# Designing a minibinder against MbtH

The target is protein MbtH from Mycobacterium bovis.

Target sequence: MSTNPFDDDNGAFFVLVNDEDQHSLWPVFADIPAGWRVVHGEASRAACLDYVEKNWTDLRPKSLRDAMAED

Starting binder: SPEEEARILRELQAAKRELEEAAEEIMKGLESLSEVEEVQRRVSEVKRRVYELAEMVYGNRELLLAFMRNETEIRMLERMLKKIEKKLRQ

Structure prediction before any mutation:
Amino acid sequence: MSTNPFDDDNGAFFVLVNDEDQHSLWPVFADIPAGWRVVHGEASRAACLDYVEKNWTDLRPKSLRDAMAED
Amino acid sequence: SPEEEARILRELQAAKRELEEAAEEIMKGLESLSEVEEVQRRVSEVKRRVYELAEMVYGNRELLLAFMRNETEIRMLERMLKKIEKKLRQ
């Protein structure tokens, strides 16, 4: 039994992305925070994690990646 | 209360920094099962601390977002570490 209530297969989630290409699951019952946009869902927790795995392959924020590339 | 919410946010931010450190180590390359197991233990410790806060983030969107970002990254790191472990056992 998970101690994380958001780790429930019966829940429905979005995948959100910010301007740094960072990803987060988000429960569909909560208002979407400013600065984030829906790119996937509504779907199961497992399906949303699969989406994130395929689409967020470099976990570093985009600004850090860009700074390192300029040097 | 605002004071408790600020404390919870700081704890979630500290956890995020620890997860970013683990992610950096994974991206540099892990060459042994011992290295994988050490990073797995560190991620598991952060996971325990983050999950203790799970019921305290309801009703505050900033806390919920900080929590969900940690949760997502924890799961991604666990998946990455399991793939590396499997490869090293071959």

All structures and binding effects here are computed predictions, untested by experiment.

## Variant 1

How is binding affected by mutating the binder from Y to M at position 58, L to Y at 64, R to F at 69 and E to N at 73?

Result: Predicted binding becomes slightly less favorable, so the starting design remains our template.

Binder F69 reaches the target's W56 but cannot make arginine's hydrogen bond to Q22. Binder R61 also stops touching target D31 and P33. These losses may outweigh the new packing.

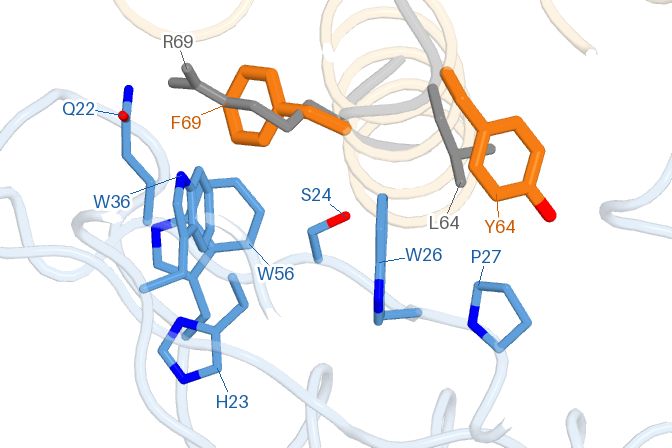
R to F at 69 and L to Y at 64 (old side chains gray, new orange), with target Q22, W26 and W56 (blue). Here and below, any dashes link polar atoms that lie close in one sampled model; the text follows the consensus of the predictions, so the two can differ.

## Variant 2

Claim: T to M at position 72 with K to H at 83 makes a better binder. Agree or disagree?

Result: Disagree; predicted binding is far worse.

In the template, T72 hydrogen-bonds to the backbone of target L25, and K83 pairs with target E53. The variant cannot be placed reliably. Methionine lacks threonine's hydroxyl and histidine is mostly uncharged, so either mutation could be responsible.

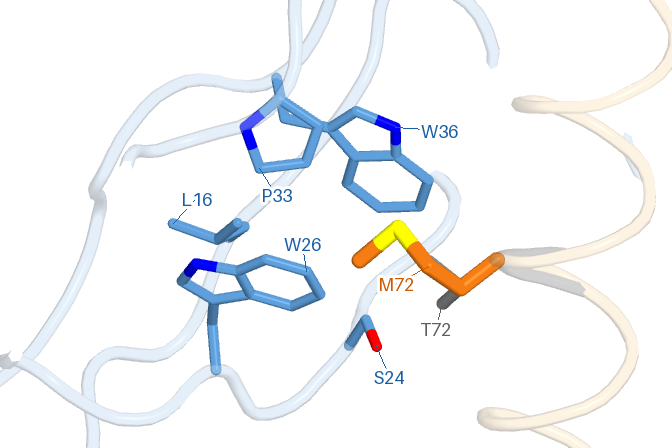
T to M at 72, with the template overlaid on the variant, beside target S24, W26 and W36.

## Variant 3

Does V to Y at position 57 make a poorer binder?

Result: No, it is predicted to be equivalent, and the template stays.

Binder V57 only grazes target F6, and tyrosine finds no lasting partner. Nearby contacts rearrange without evident benefit.

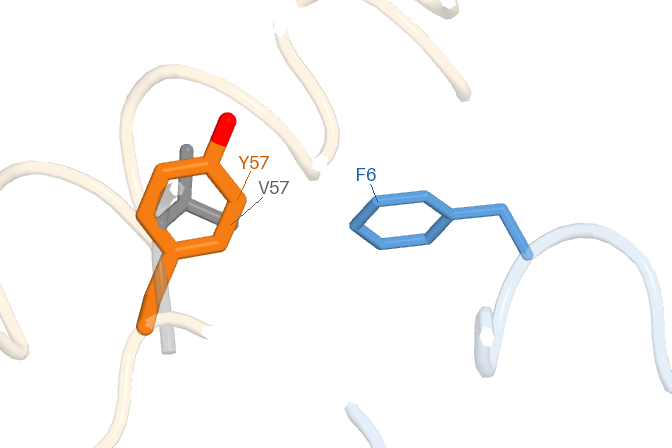
V to Y at 57, with target F6.

## Variant 4

Could L to M at position 65 boost binding?

Result: Yes, a slight boost is predicted, and this becomes the template.

Both side chains rest against target W26, P33 and W36. Flexible, unbranched methionine may fit these rings more comfortably. Binder E73 also gains contact with target W56.

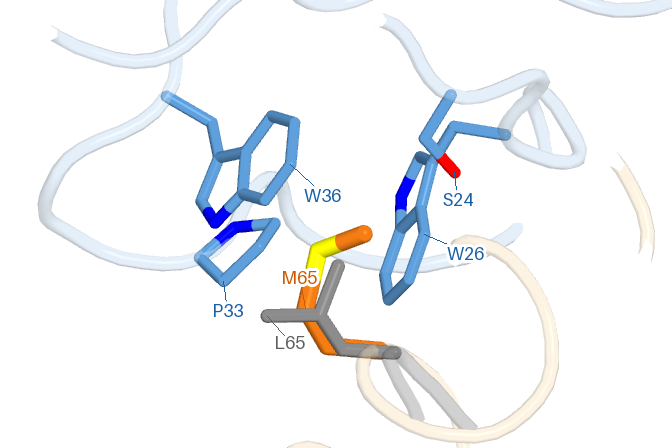
L to M at 65, with target W26, P33 and W36.

## Variant 5

Is affinity lost or gained with E to F at position 55, Y to F at 58, F to H at 67 and R to M at 79?

Result: Predicted affinity falls sharply.

No dependable binding arrangement emerges. Template Y58 and F67 cover target F6, while R79 forms salt bridges with target D50 and E53. Removing that positive charge is a plausible cause, though it is not tested alone.

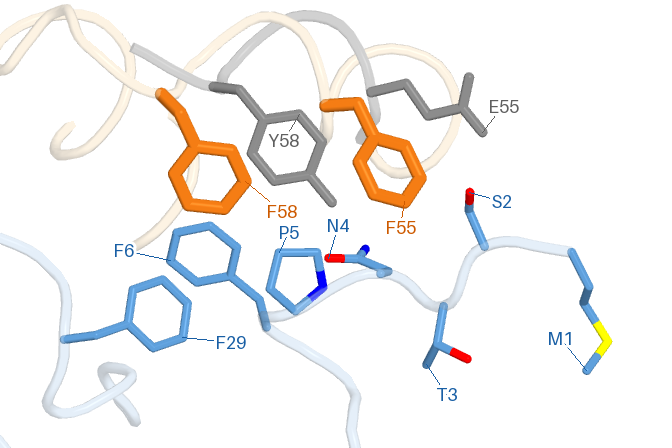
Y to F at 58 and E to F at 55, with target N4, P5 and F6.

## Variant 6

How does M to H at position 27 affect the favorability of binding?

Result: It is essentially unaffected in the prediction, so M27 stays.

Histidine keeps the packing against target R60 and adds a hydrogen bond to it. Binder M68 meanwhile loses target F6 and P27, perhaps offsetting the gain.

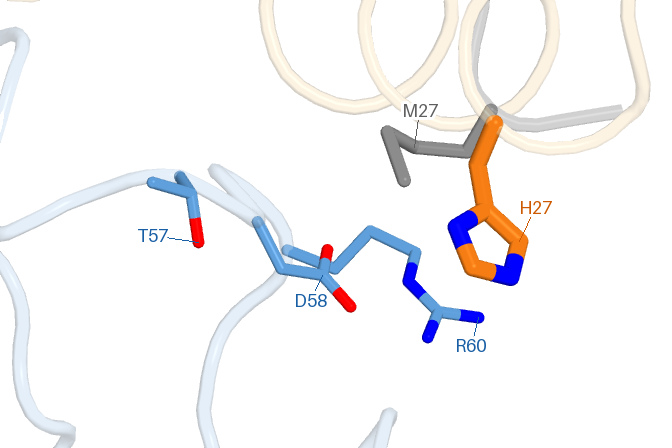
M to H at 27, with target T57, D58 and R60.

## Variant 7

Claim: L to Y at position 64, on its own, improves on the template. Agree or disagree?

Result: Disagree; predicted binding is about equal, and L64 stays.

Leucine touches target F6 and W26; tyrosine keeps W26 and trades F6 for P5 and P27. This nonpolar patch seems to accept either.

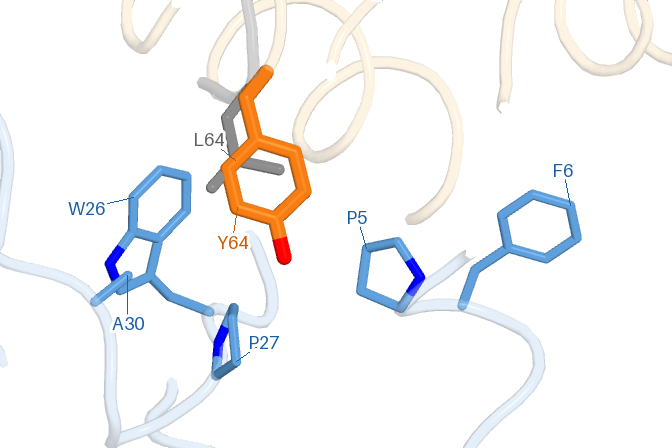
L to Y at 64, with target P5, F6, W26 and P27.

## Variant 8

Does F to Y at position 67 with R to E at 75 make a poorer binder?

Result: No, a slightly better one is predicted, and both mutations enter the template.

Binder Y67 keeps its packing against target N4 and F6 and adds a hydrogen bond to N4. Binder R75 pairs with target D7 but sits near the positive R45; glutamate instead forms a salt bridge with R45. Either the added bond or the relieved repulsion could help.

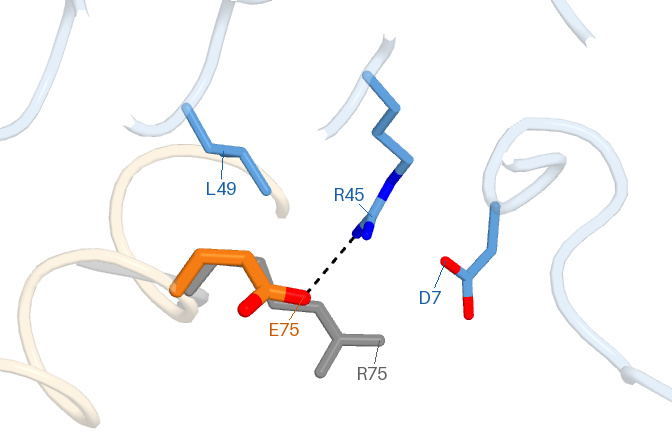
R to E at 75, with target D7, R45 and L49.

## Variant 9

Could A to I at position 54, M to R at 65, M to W at 68 and E to N at 71 strengthen binding?

Result: No, predicted binding drops steeply.

Binder W68 touches more of the target, but R65 loses target W36, and N71 gives up glutamate's bonds to target N4 and R45. Those losses, or placing a charge against nonpolar rings, may outweigh the broader packing.

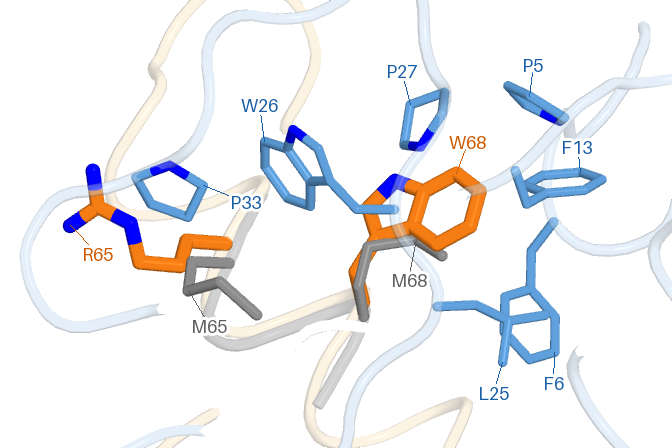
M to W at 68 and M to R at 65, with target F6, F13, W26 and P33.

## Variant 10

Does E to H at position 71 lose or gain affinity?

Result: It loses predicted affinity.

Binder E71 hydrogen-bonds to target N4 and forms a salt bridge with R45. Histidine bonds to target D7 instead, apparently a poor exchange. This single mutation suggests that an acid suits the position.

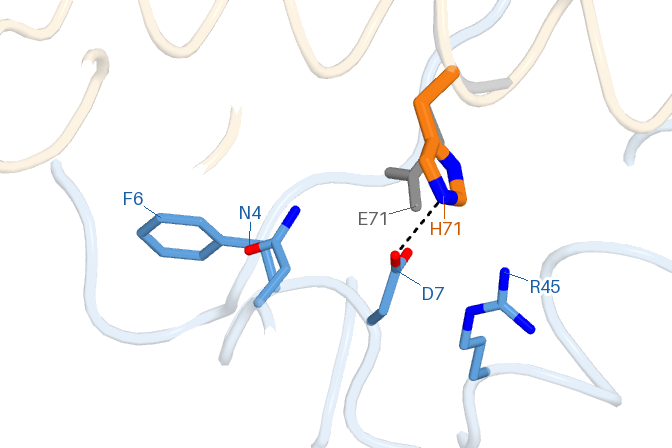
E to H at 71, with target N4, D7 and R45.

## Variant 11

What happens to binding with E to N at position 55 and Y to K at 58?

Result: Little changes in the prediction, and the template stands.

Binder residue 55 goes from no stable contact to brushing target P5. Lysine lies against target F6 as tyrosine does, so an aromatic ring seems dispensable there.

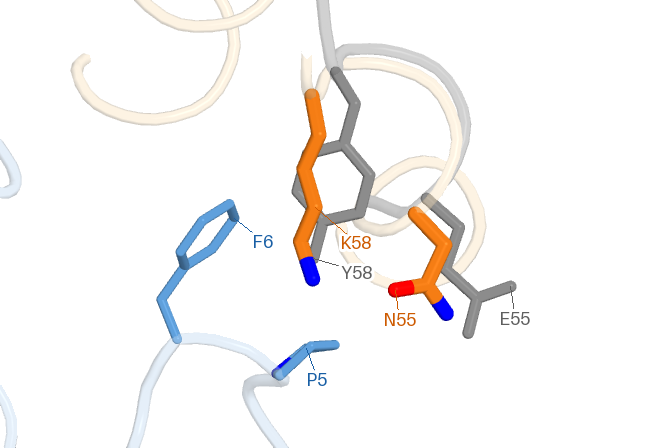
Y to K at 58 and E to N at 55, with target P5 and F6.

## Variant 12

Claim: Q to E at position 13, A to Q at 15, E to D at 85 and K to R at 87 improve binding. Agree or disagree?

Result: Disagree; modelled binding is about equal, and none is kept.

None of these positions holds a lasting contact with the target before or after, which probably explains their tolerance.

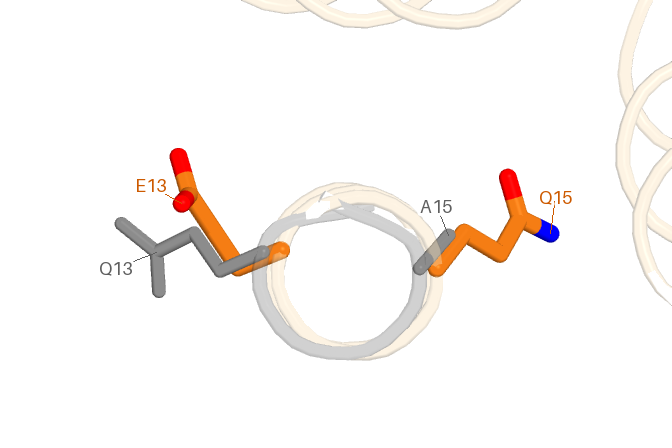
Q to E at 13 and A to Q at 15, with no target residue nearby.

## Variant 13

Does K to R at position 87 alone make a poorer binder?

Result: No, an equivalent one is predicted, and K87 stays.

The charge is conserved, and neither side chain steadily engages the target.

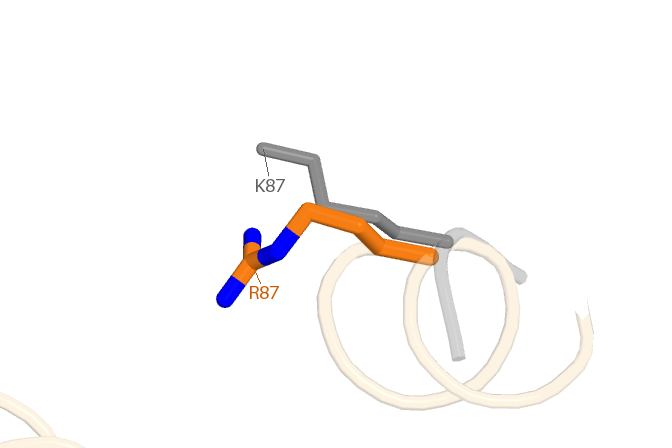
K to R at 87, with no target residue close enough to show.

## Variant 14

Could M to I at position 65, R to N at 69, E to W at 75 and M to W at 76 boost binding?

Result: No, binding is expected to be far weaker.

Template E75 pairs with target R45, M76 lies against target L49, V52, E53 and L59, and M65 and R69 both touch target W36. The variant has no convincing placement. Adjacent tryptophans might crowd the target's helix, but the cause is unresolved.

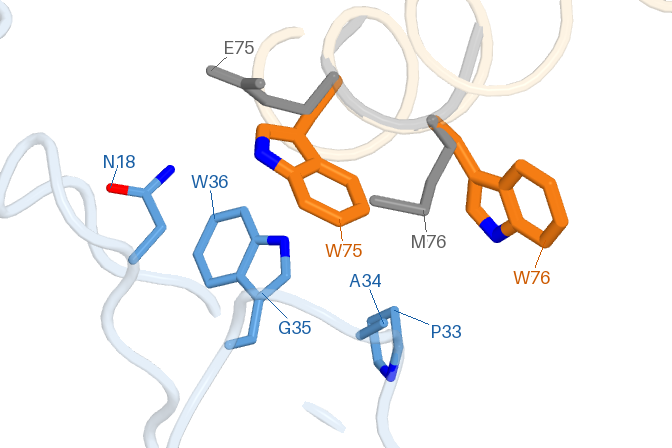
E to W at 75 and M to W at 76, with the template overlaid on the variant, beside target N18, P33 and W36.

## Variant 15

Is affinity lost or gained with K to E at position 16, A to G at 54, Y to F at 67 and M to I at 76?

Result: Neither is predicted, so the template stays.

Binder F67 loses the hydrogen bond to target N4, I76 loses target L49, and G54 only skims the surface; residue 16 remains peripheral. New hydrogen bonds from binder E55 and Y58 to target T3 may compensate.

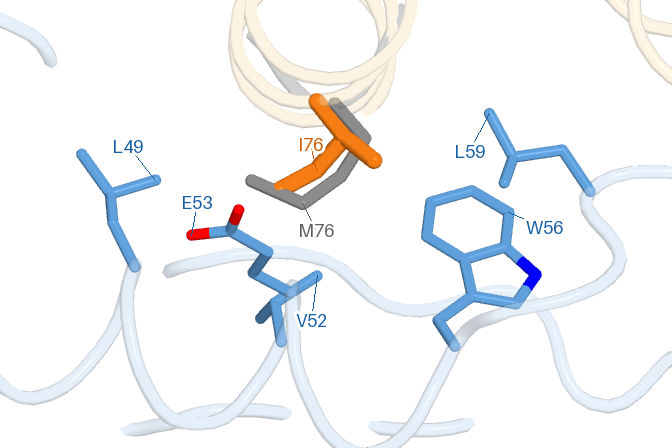
M to I at 76, with target L49, V52, E53 and L59.

## Variant 16

How is binding affected by Y to D at position 51, E to N at 55, R to Q at 61 and L to M at 77?

Result: Predicted binding becomes far more favorable, and all four mutations join the template.

Binder Q61 still touches target W26 and P33, but replaces arginine's salt bridge to D31 with a hydrogen bond to its backbone. Binder D51 lets go of target N4, N55 grazes target S2 and T3, and M77 keeps leucine's contact with target L59. Binder L64 and Y67 now reach target P5. The fit may improve overall, but these contacts do not clearly explain so large a gain or single out one mutation.

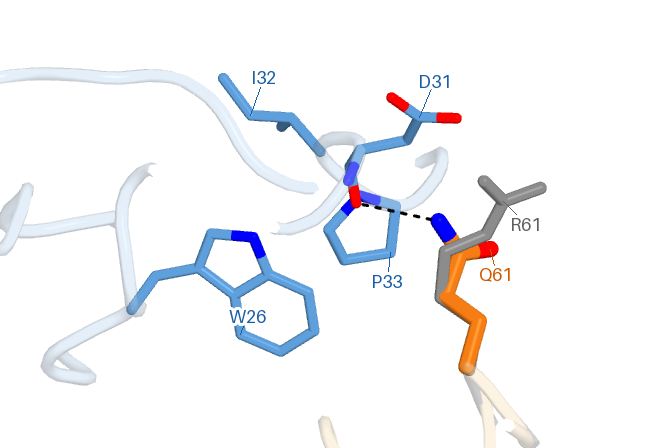
R to Q at 61, with target W26, D31 and P33.

## Variant 17

Claim: M to I at position 65 with M to V at 80 makes a better binder. Agree or disagree?

Result: Disagree; predicted binding is worse.

Binder I65 keeps methionine's partners, whereas V80 loses target T57 and L59. Valine is probably too short, though isoleucine's branching could also contribute.

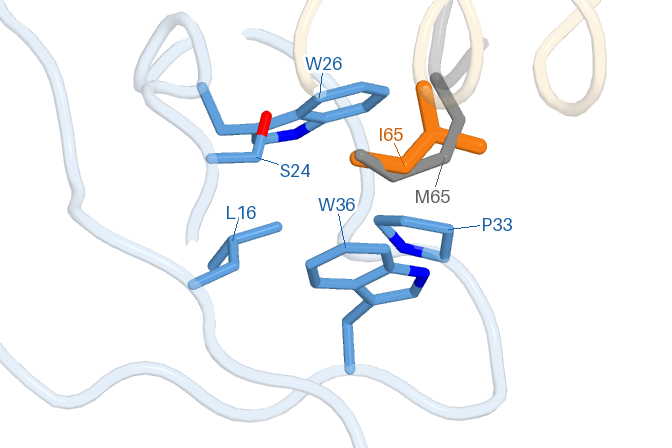
M to I at 65, with target W26, P33 and W36.

## What MbtH wants from a binder

The best design is variant 16, which also carries the mutations of variants 4 and 8 and is predicted to bind far better than the start.

Final binder: SPEEEARILRELQAAKRELEEAAEEIMKGLESLSEVEEVQRRVSEVKRRVDELANMVYGNQELLMAYMRNETEIEMMERMLKKIEKKLRQ

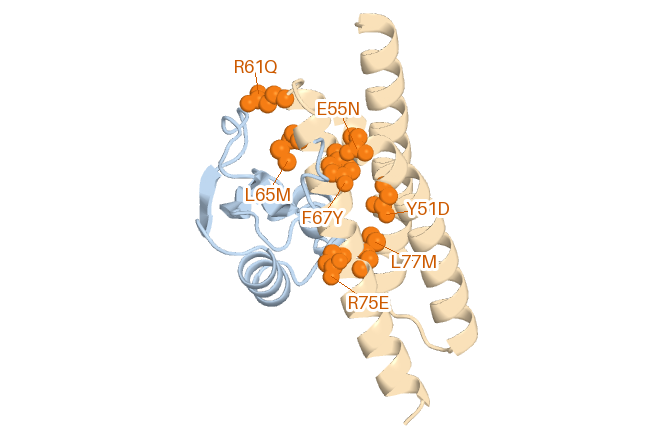
The final complex, with the target pale blue, the binder pale orange and mutated side chains as orange spheres.

The predictions favor an interface carried by the binder's third helix. Flexible nonpolar side chains suit its center: M65 against target W26, P33 and W36, and M68 among target F6, F13, L25 and W26, with L64 and Y67 alongside. Further along, binder M76 covers target L49 and V52, while M77 and M80 reach target L59.

Among polar contacts, they favor binder T72 and Q61 bonding to the target's backbone, and positive R79 and K83 facing target D50 and E53. Glutamate appears to suit binder positions 71 and 75, although neither retains its salt bridge to target R45 in the final model.

The predictions argue against histidine at binder position 71. Less certainly, because these mutations come in groups, they discourage charge at 65, tryptophan at 68, 75 or 76, shortening M80, and removing the polar groups at 72, 79 or 83. Mutations away from the interface offer little.